# Side-chain replacements in a nanobody directed at a PemK-like, MazF-like toxin

The site posed a problem of mixed chemistry: a binder had to cover aromatic and aliphatic side chains while accommodating the acidic and basic groups among them. The target was a PemK-like, MazF-like toxin of a type II toxin-antitoxin system from Eubacteriales, and the binder was a 112-residue nanobody. All structures and outcomes were computed, and none was measured.

Target sequence: MSVAVKGRRQIIVGDQKYIWYVALDDDSPYHFLNIVSDDKCLILSCPLKTETEYVISKGRVFQTKATNGVWNRYLLPFKTPDVITPAFVERLIVWATQITDAVPIYDIGLPV

Starting nanobody: EVQLVESGGGLVQAGGSLRLSCVASGIIISTRTIAWYRQPPGNERDWVATIFAIYEEYADSVKGRFTVSRDNAKNTLYLQMNSLEPEDTATYYCWDFRNQIWGQGTLVTVSS

A model of the two together, with the target as the first chain:
Amino acid sequence: MSVAVKGRRQIIVGDQKYIWYVALDDDSPYHFLNIVSDDKCLILSCPLKTETEYVISKGRVFQTKATNGVWNRYLLPFKTPDVITPAFVERLIVWATQITDAVPIYDIGLPV
Amino acid sequence: EVQLVESGGGLVQAGGSLRLSCVASGIIISTRTIAWYRQPPGNERDWVATIFAIYEEYADSVKGRFTVSRDNAKNTLYLQMNSLEPEDTATYYCWDFRNQIWGQGTLVTVSS
């Protein structure tokens, strides 16, 4: 996944550095929050302003479990805000890396 | 078997305080997103607060008056309710996001 460097921001959560950015999706009318860890183990895409709040895991690890690059959708237990802030990004990263309660959802017409 | 058991409800005068407890068994509460909901008489359940890791979120109607907290050693979630109003009268439930289960509820009645 290649994205222009302009507009990318960095955040440190725990001992790990991540980049994050919001971009309009090429294949849908939604903006996505994208998060990538430096080691590429965590890769998240979160469509914004959808009726169902979820995140897509695209990396090799999600919530301490190996995912081996398989793309999966998981329900979020909280709403995404109208304006994405570093505080929200940290919250999502902590949930995606330190909590073990993600509920998978399957192909029901949601953005990928 | 996963169980959530609420307690601490009762009758209180407007302006008073109560602390509710939710004791969990069959899960480790610190690894989960847990929420408080309430159901006013004759109405649907309304979201009150959510906690995961160090993060807390509150419904606008309770911000500044209610505080959620957790005691991991006792596997217990708390809801501290201050400045109670008659509109806070409801059965209060805790809810585990992962398993989609509710406790039995504890009744809070706030009189004028």

Residues were numbered sequentially along each chain, without an antibody numbering scheme. In the starting model, the binder's CDR1 met a target loop at Thr100 and Asp101, and CDR2 lay against Phe78 and the helical residues Glu90, Arg91, Val94 and Trp95. CDR3 covered target Leu75 to Pro77 and Asp101 to Val103. Each design was made from the running best, initially this nanobody, and compared with it.

1. R32L within CDR1 was predicted to disfavor binding. Binder Arg32 had only grazed target Ile99, Thr100 and Asp101, yet with leucine the complex could not be modelled reliably. A positive charge near Asp101 may have mattered despite the sparse contact.

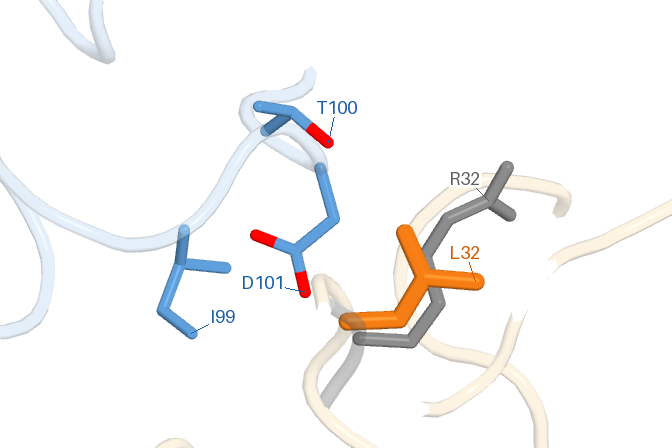
R32L beside target Ile99, Thr100 and Asp101, with the old side chain gray, the new one orange and target residues blue. Throughout, dashed lines are the polar contacts of just the one model drawn; some don't hold up in repeat predictions, and the text doesn't count them.

2. The binder was altered by F97R in CDR3, and its predicted grip was greatly loosened. Phe97 had rested on target Leu75, Leu76, Pro77 and Val103, whereas the arginine design had no dependable placement. This nonpolar patch probably offered little compensation for burying a charge.

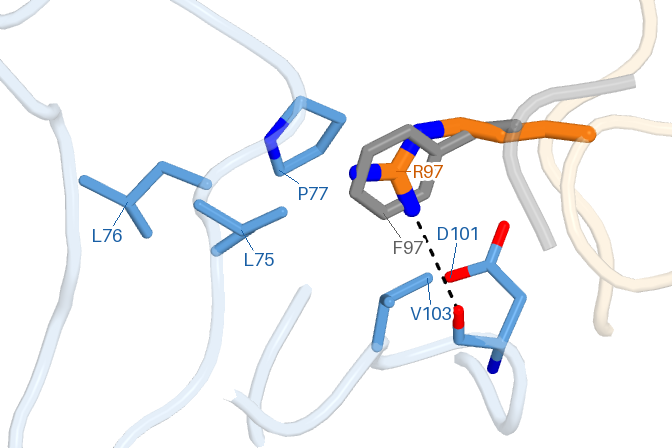
F97R with target Leu75, Leu76, Pro77, Asp101 and Val103.

3. Per the model, F52W/Y55D in CDR2 probably lowered affinity sharply. Binder Phe52 had contacted target Phe78, Arg91 and Trp95, while Tyr55 had hydrogen-bonded to Glu90 and leaned on Arg91 and Val94. No credible complex emerged. Crowding by tryptophan or repulsion between aspartate and Glu90 could each have been responsible.

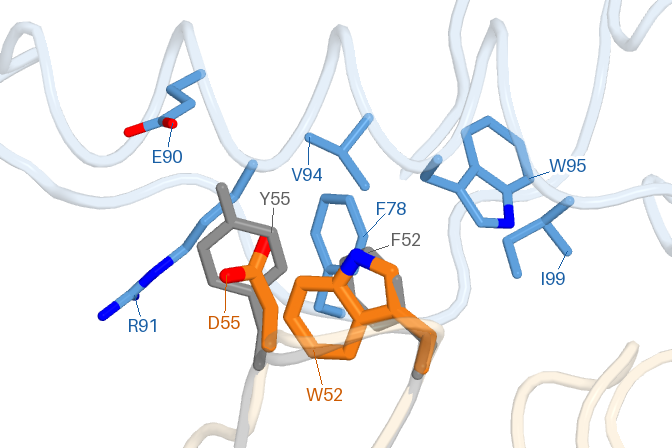
F52W/Y55D with target Phe78, Glu90, Arg91, Val94 and Trp95.

4. Taken on its own, T31I in CDR1 appeared binding-neutral in the model. Both residues hydrogen-bonded to target Thr100 from backbone to backbone, an interaction that needed no particular side chain. Thr31 was retained.

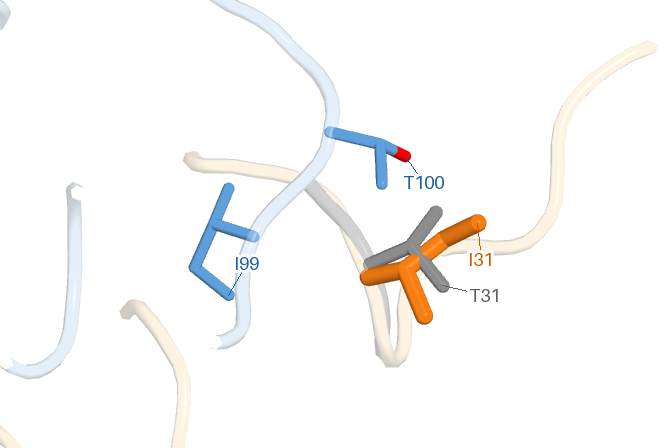
T31I near target Ile99 and Thr100.

5. I54N/F97H, in CDR2 and CDR3, was predicted to favor binding, and the design became the running best. Position 54 had no steady target contact before or after. Binder His97 kept the phenylalanine's contacts with target Leu75, Pro77 and Val103, traded Leu76 for Asp101, and hydrogen-bonded to the Leu75 backbone. A polar ring plausibly suited this border between nonpolar and polar groups, although the two replacements were not separated.

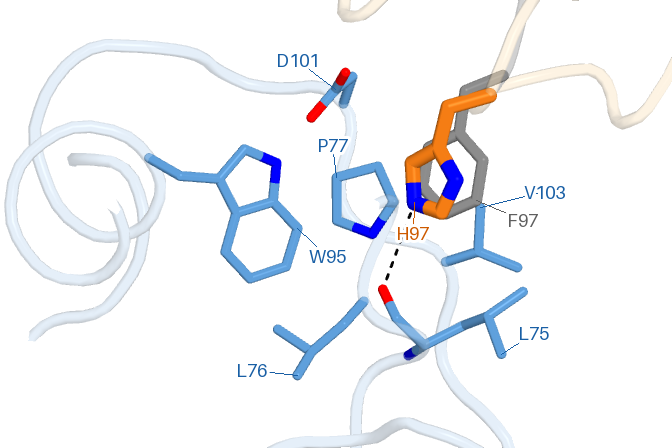
F97H with target Leu75, Leu76, Pro77, Asp101 and Val103.

6. The binder was altered by R32K, and its modelled grip was thereby tightened. Arginine had just brushed target Asp101, whereas lysine lay against Thr100 and Asp101 and hydrogen-bonded to Thr100. Binder Thr31 also gained hydrogen bonds to Thr100. Lysine preserved the charge that leucine had lacked, and its slimmer tip may have fitted better than arginine's. It was carried forward.

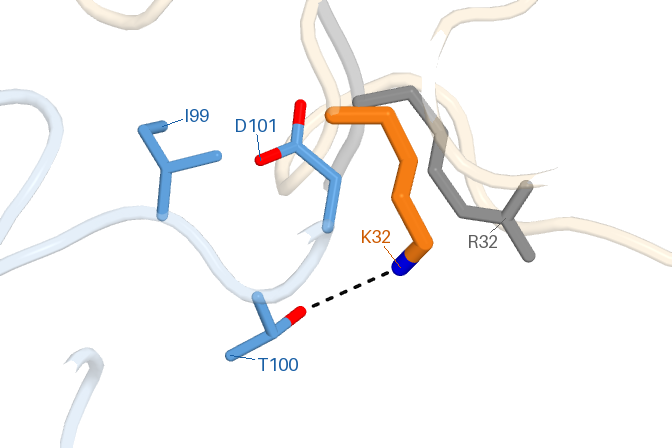
R32K with target Ile99, Thr100 and Asp101.

7. Per the model, S30G/A53G/E57M probably boosted affinity, and all three replacements were kept. In CDR2, Met57 gave up the glutamate's salt bridge to target Arg91 but lay across Phe78, Phe88 and Arg91, a surface suited to a flexible nonpolar chain. Position 30 in CDR1 stayed clear of the target, and Gly53 skimmed Ile99, where alanine had also reached Val94.

Elsewhere, the binder's framework Trp47 met target Phe78 and Lys79, and Thr50 hydrogen-bonded to the Pro77 backbone, while Thr31 lost its bonds to Thr100. The gain could not be assigned to one replacement.

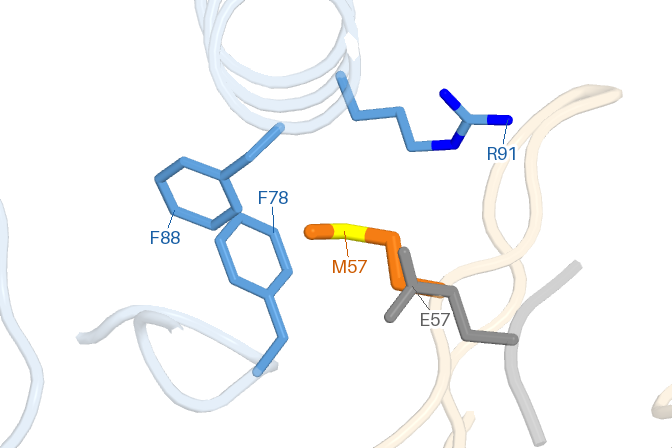
E57M with target Phe78, Phe88 and Arg91.

8. Taken on its own, T33A in CDR1 appeared to favor binding in the model, giving a new running best. Alanine lost the threonine's side-chain hydrogen bond to target Asp101 but kept the backbone bond and the contact with Pro77. Binder Lys32 and His97 settled against Asp101, and Tyr55 regained its bond to Glu90. The smaller residue may have let its neighbors seat better.

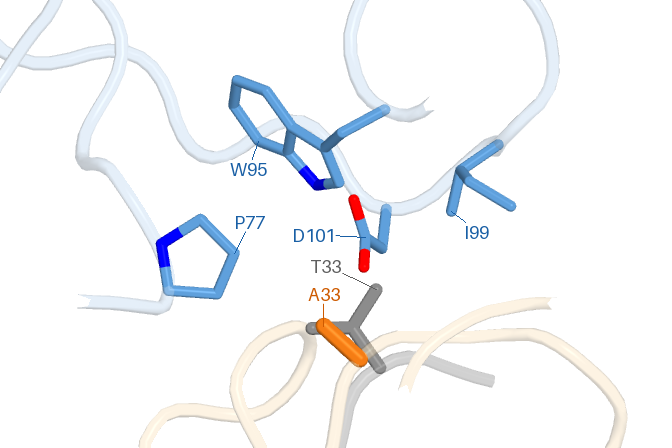
T33A with target Pro77, Trp95, Ile99 and Asp101.

9. A33T/I34M/H97F, in CDR1 and CDR3, was predicted to disfavor binding. Thr33 recovered its side-chain bond to target Asp101, and position 34 remained out of contact. Phe97 added target Leu76 and Trp95 but lacked the bond to Leu75. The binder's own Trp95 reached Leu75 and Pro77, while Lys32 left Asp101 and Tyr55 left Glu90. The result was consistent with designs 5 and 8 without isolating either reversal.

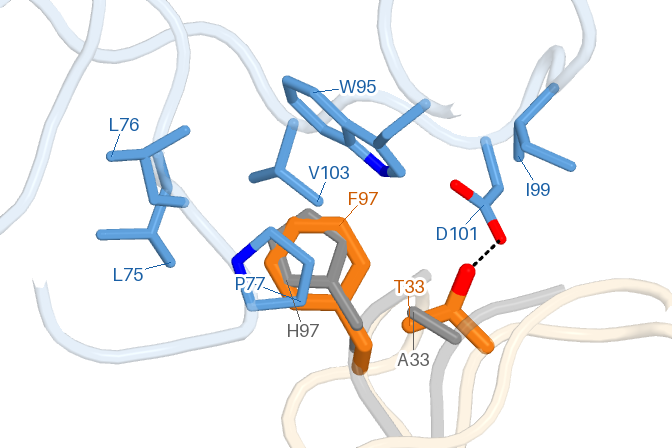
H97F and A33T with target Leu75, Leu76, Pro77, Trp95 and Asp101.

10. The binder was altered by E56G/Q100M, and its predicted grip was loosened. In CDR2, Gly56 lost the glutamate's backbone hydrogen bond to target Arg91, perhaps through added flexibility. In CDR3, Met100 lost the glutamine's contact with Val103. Binder Tyr55 also left Glu90, and His97 switched its bond from the Leu75 backbone to that of Asp101. New bonds from Lys32 to target Thr100 evidently did not compensate.

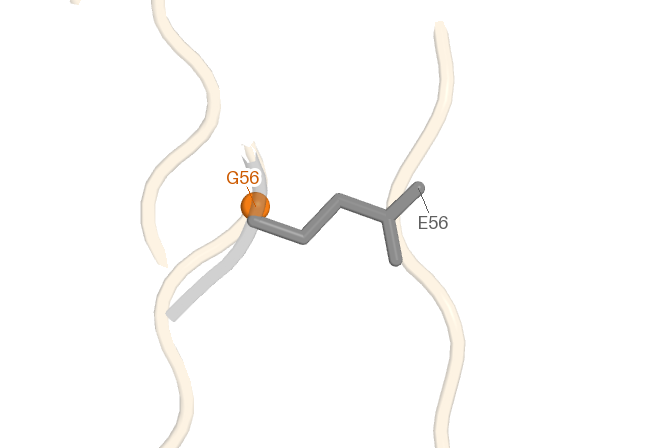
E56G, with no target residue close enough to be drawn.

11. Per the model, G53V probably lowered affinity severely. Binder Gly53 had sat at the edge of target Ile99, and valine left the binding mode unresolved. A branched side chain may have lacked room or strained CDR2.

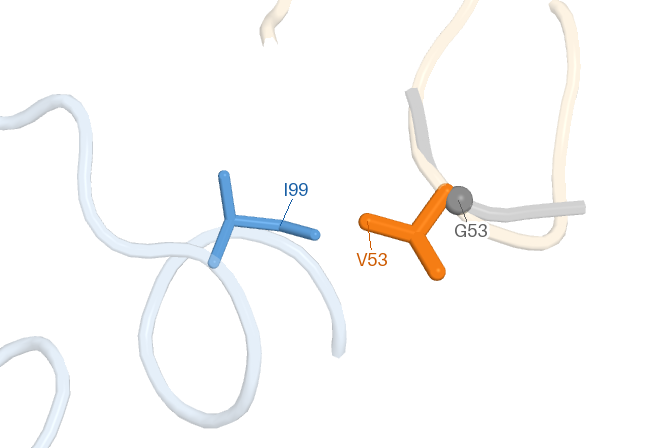
G53V laid onto the earlier design's pose, beside target Ile99.

12. Taken together, F52I/Y55D/M57F appeared to disfavor binding strongly in the model, which found no convincing arrangement. Binder Phe52 had by then spanned target Phe78, Arg91, Val94, Trp95 and Ile99, with Tyr55 on Glu90 and Met57 on Phe88. The design removed two fitted rings, again introduced an acid near Glu90 and stiffened position 57, so the cause remained ambiguous.

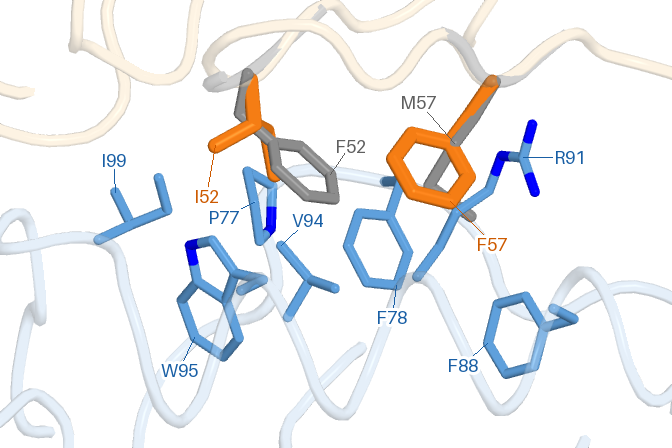
F52I and M57F laid onto the earlier design's pose, with target Phe78, Phe88, Arg91, Val94 and Trp95.

13. A35I within CDR1 was predicted to disfavor binding markedly. Isoleucine pressed on target Pro77, which alanine had hardly reached, but binder Lys32 lost Asp101 and Gln100 lost Val103. The added bulk may have wedged the surfaces apart.

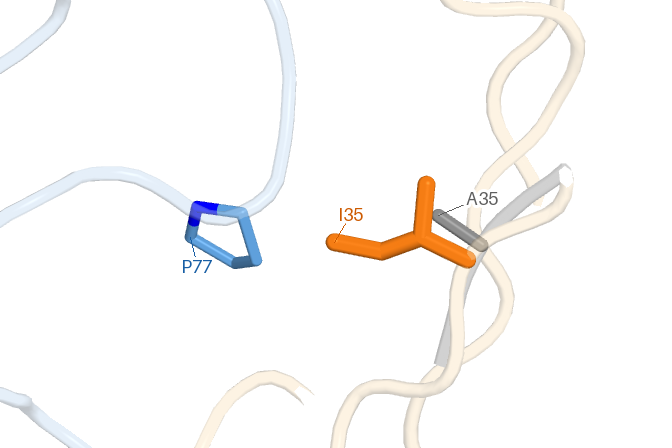
A35I against target Pro77.

14. The binder was altered by F52M/G53M/Y55F, and its computed grip was greatly loosened, with no trustworthy complex. The design removed the ring facing target Phe78 and Trp95, added bulk beside Ile99 and deleted the hydroxyl that had bonded to Glu90. Any of these could have contributed.

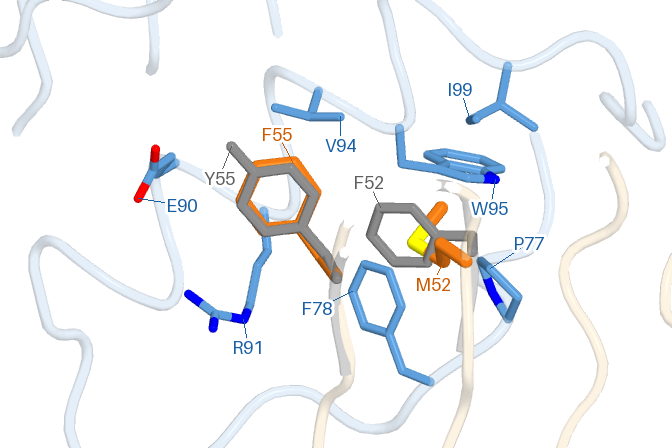
F52M and Y55F laid onto the earlier design's pose, with target Phe78, Glu90, Arg91, Val94 and Trp95.

15. Per the model, E56Y probably did not alter affinity. Tyrosine kept the backbone hydrogen bond to target Arg91, although binder Tyr55 lost its bond to Glu90. Position 56 therefore seemed to act through its main chain without needing a negative charge. Glu56 was retained.

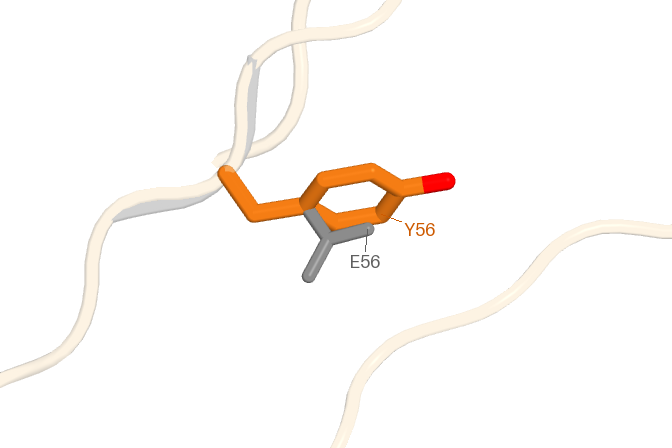
E56Y, with no target residue near enough to be shown.

16. In combination, T31I/A33G/F52I appeared to disfavor binding heavily in the model, and no reliable placement was obtained. Binder Thr31 had only skirted target Ile99, and isoleucine there had been neutral in design 4. Losing the Ala33 methyl beside Pro77 or the Phe52 ring was thus a likelier explanation.

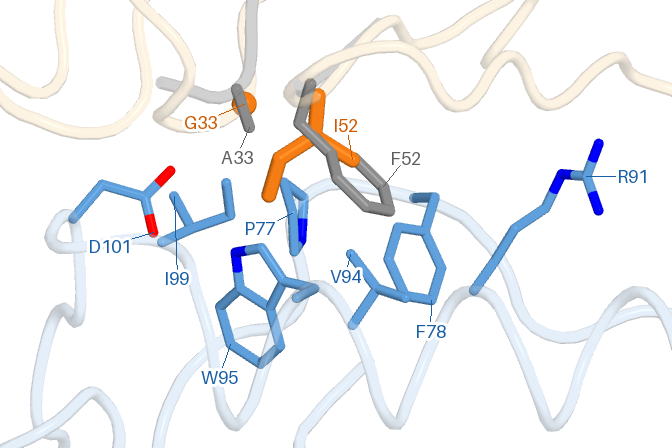
F52I and A33G laid onto the earlier design's pose, with target Pro77, Phe78, Arg91, Trp95 and Asp101.

17. H97V within CDR3 was predicted to disfavor binding. Valine still touched target Leu75, Pro77 and Asp101, but it lost Val103 and the hydrogen bond to Leu75. Binder Gln100 also left Val103, while the binder's Trp95 met Leu75 and Pro77. Histidine's reach and polarity both seemed useful here.

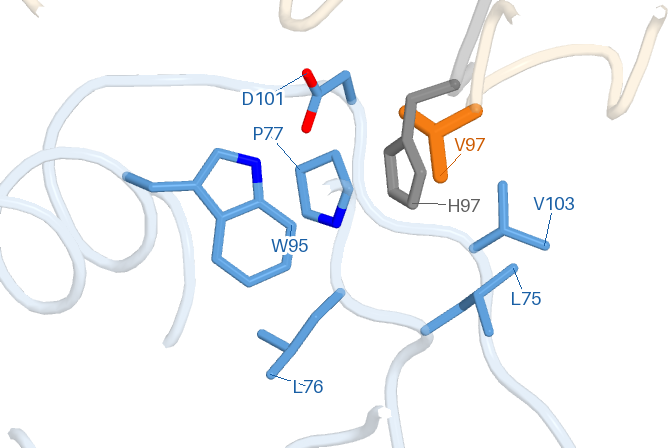
H97V with target Leu75, Pro77, Asp101 and Val103.

18. The binder was altered by T50D in CDR2, and its predicted grip was drastically loosened. Thr50 had rested on target Pro77 and hydrogen-bonded to its backbone, whereas the aspartate design could not be placed with confidence. A carboxylate cannot normally donate a hydrogen bond to a backbone carbonyl, and burying it was probably costly.

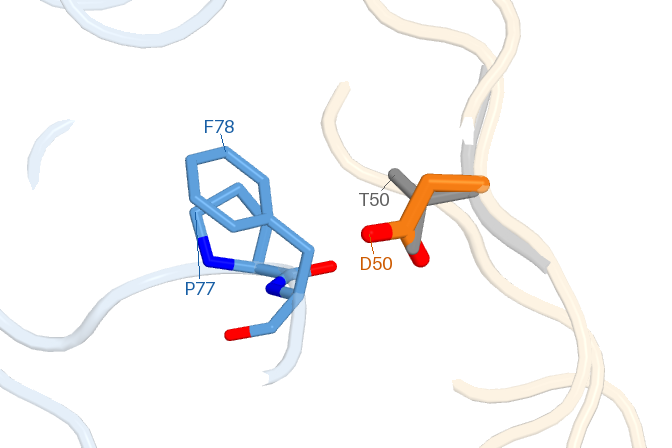
T50D laid onto the earlier design's pose, with target Pro77 and Phe78.

Design 8 was the best overall, carrying S30G/R32K/T33A/A53G/I54N/E57M/F97H. Its interface was modelled confidently, and its predicted binding was far better than that of the starting nanobody.

Final nanobody: EVQLVESGGGLVQAGGSLRLSCVASGIIIGTKAIAWYRQPPGNERDWVATIFGNYEMYADSVKGRFTVSRDNAKNTLYLQMNSLEPEDTATYYCWDHRNQIWGQGTLVTVSS

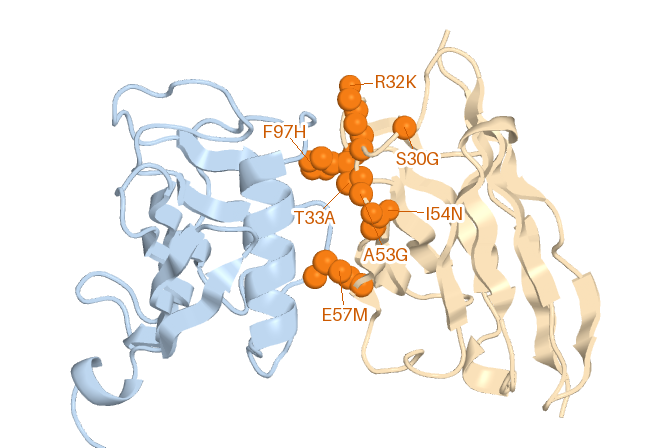
The final complex, with the target pale blue, the binder pale orange and side chains that differ from the start shown as orange spheres.

The predictions favored nonpolar cover for target Phe78, Phe88 and the adjoining helix, supplied by binder Trp47, Phe52, Tyr55 and Met57, with the Tyr55 hydroxyl reaching Glu90. Every design that replaced Phe52 or Tyr55 fared far worse, although always with several replacements at once. Along target Leu75 to Pro77, they favored uncharged side chains able to hydrogen-bond to the backbone, namely binder Thr50 and His97. Beside target Asp101, they favored a positive residue at binder position 32, preferably lysine, and alanine at 33, with Arg98 and Gln100 completing the contacts with Asp101 and Val103.

Binder positions 31 and 56 each tolerated a quite different side chain. The predictions argued against bulk at 35 and 53, arginine or valine at 97, aspartate at 50 and probably aspartate at 55. An added hydrogen bond or contact was not enough when neighboring residues lost theirs. One potentially repulsive pair, binder Asp60 near target Asp82, remained untested.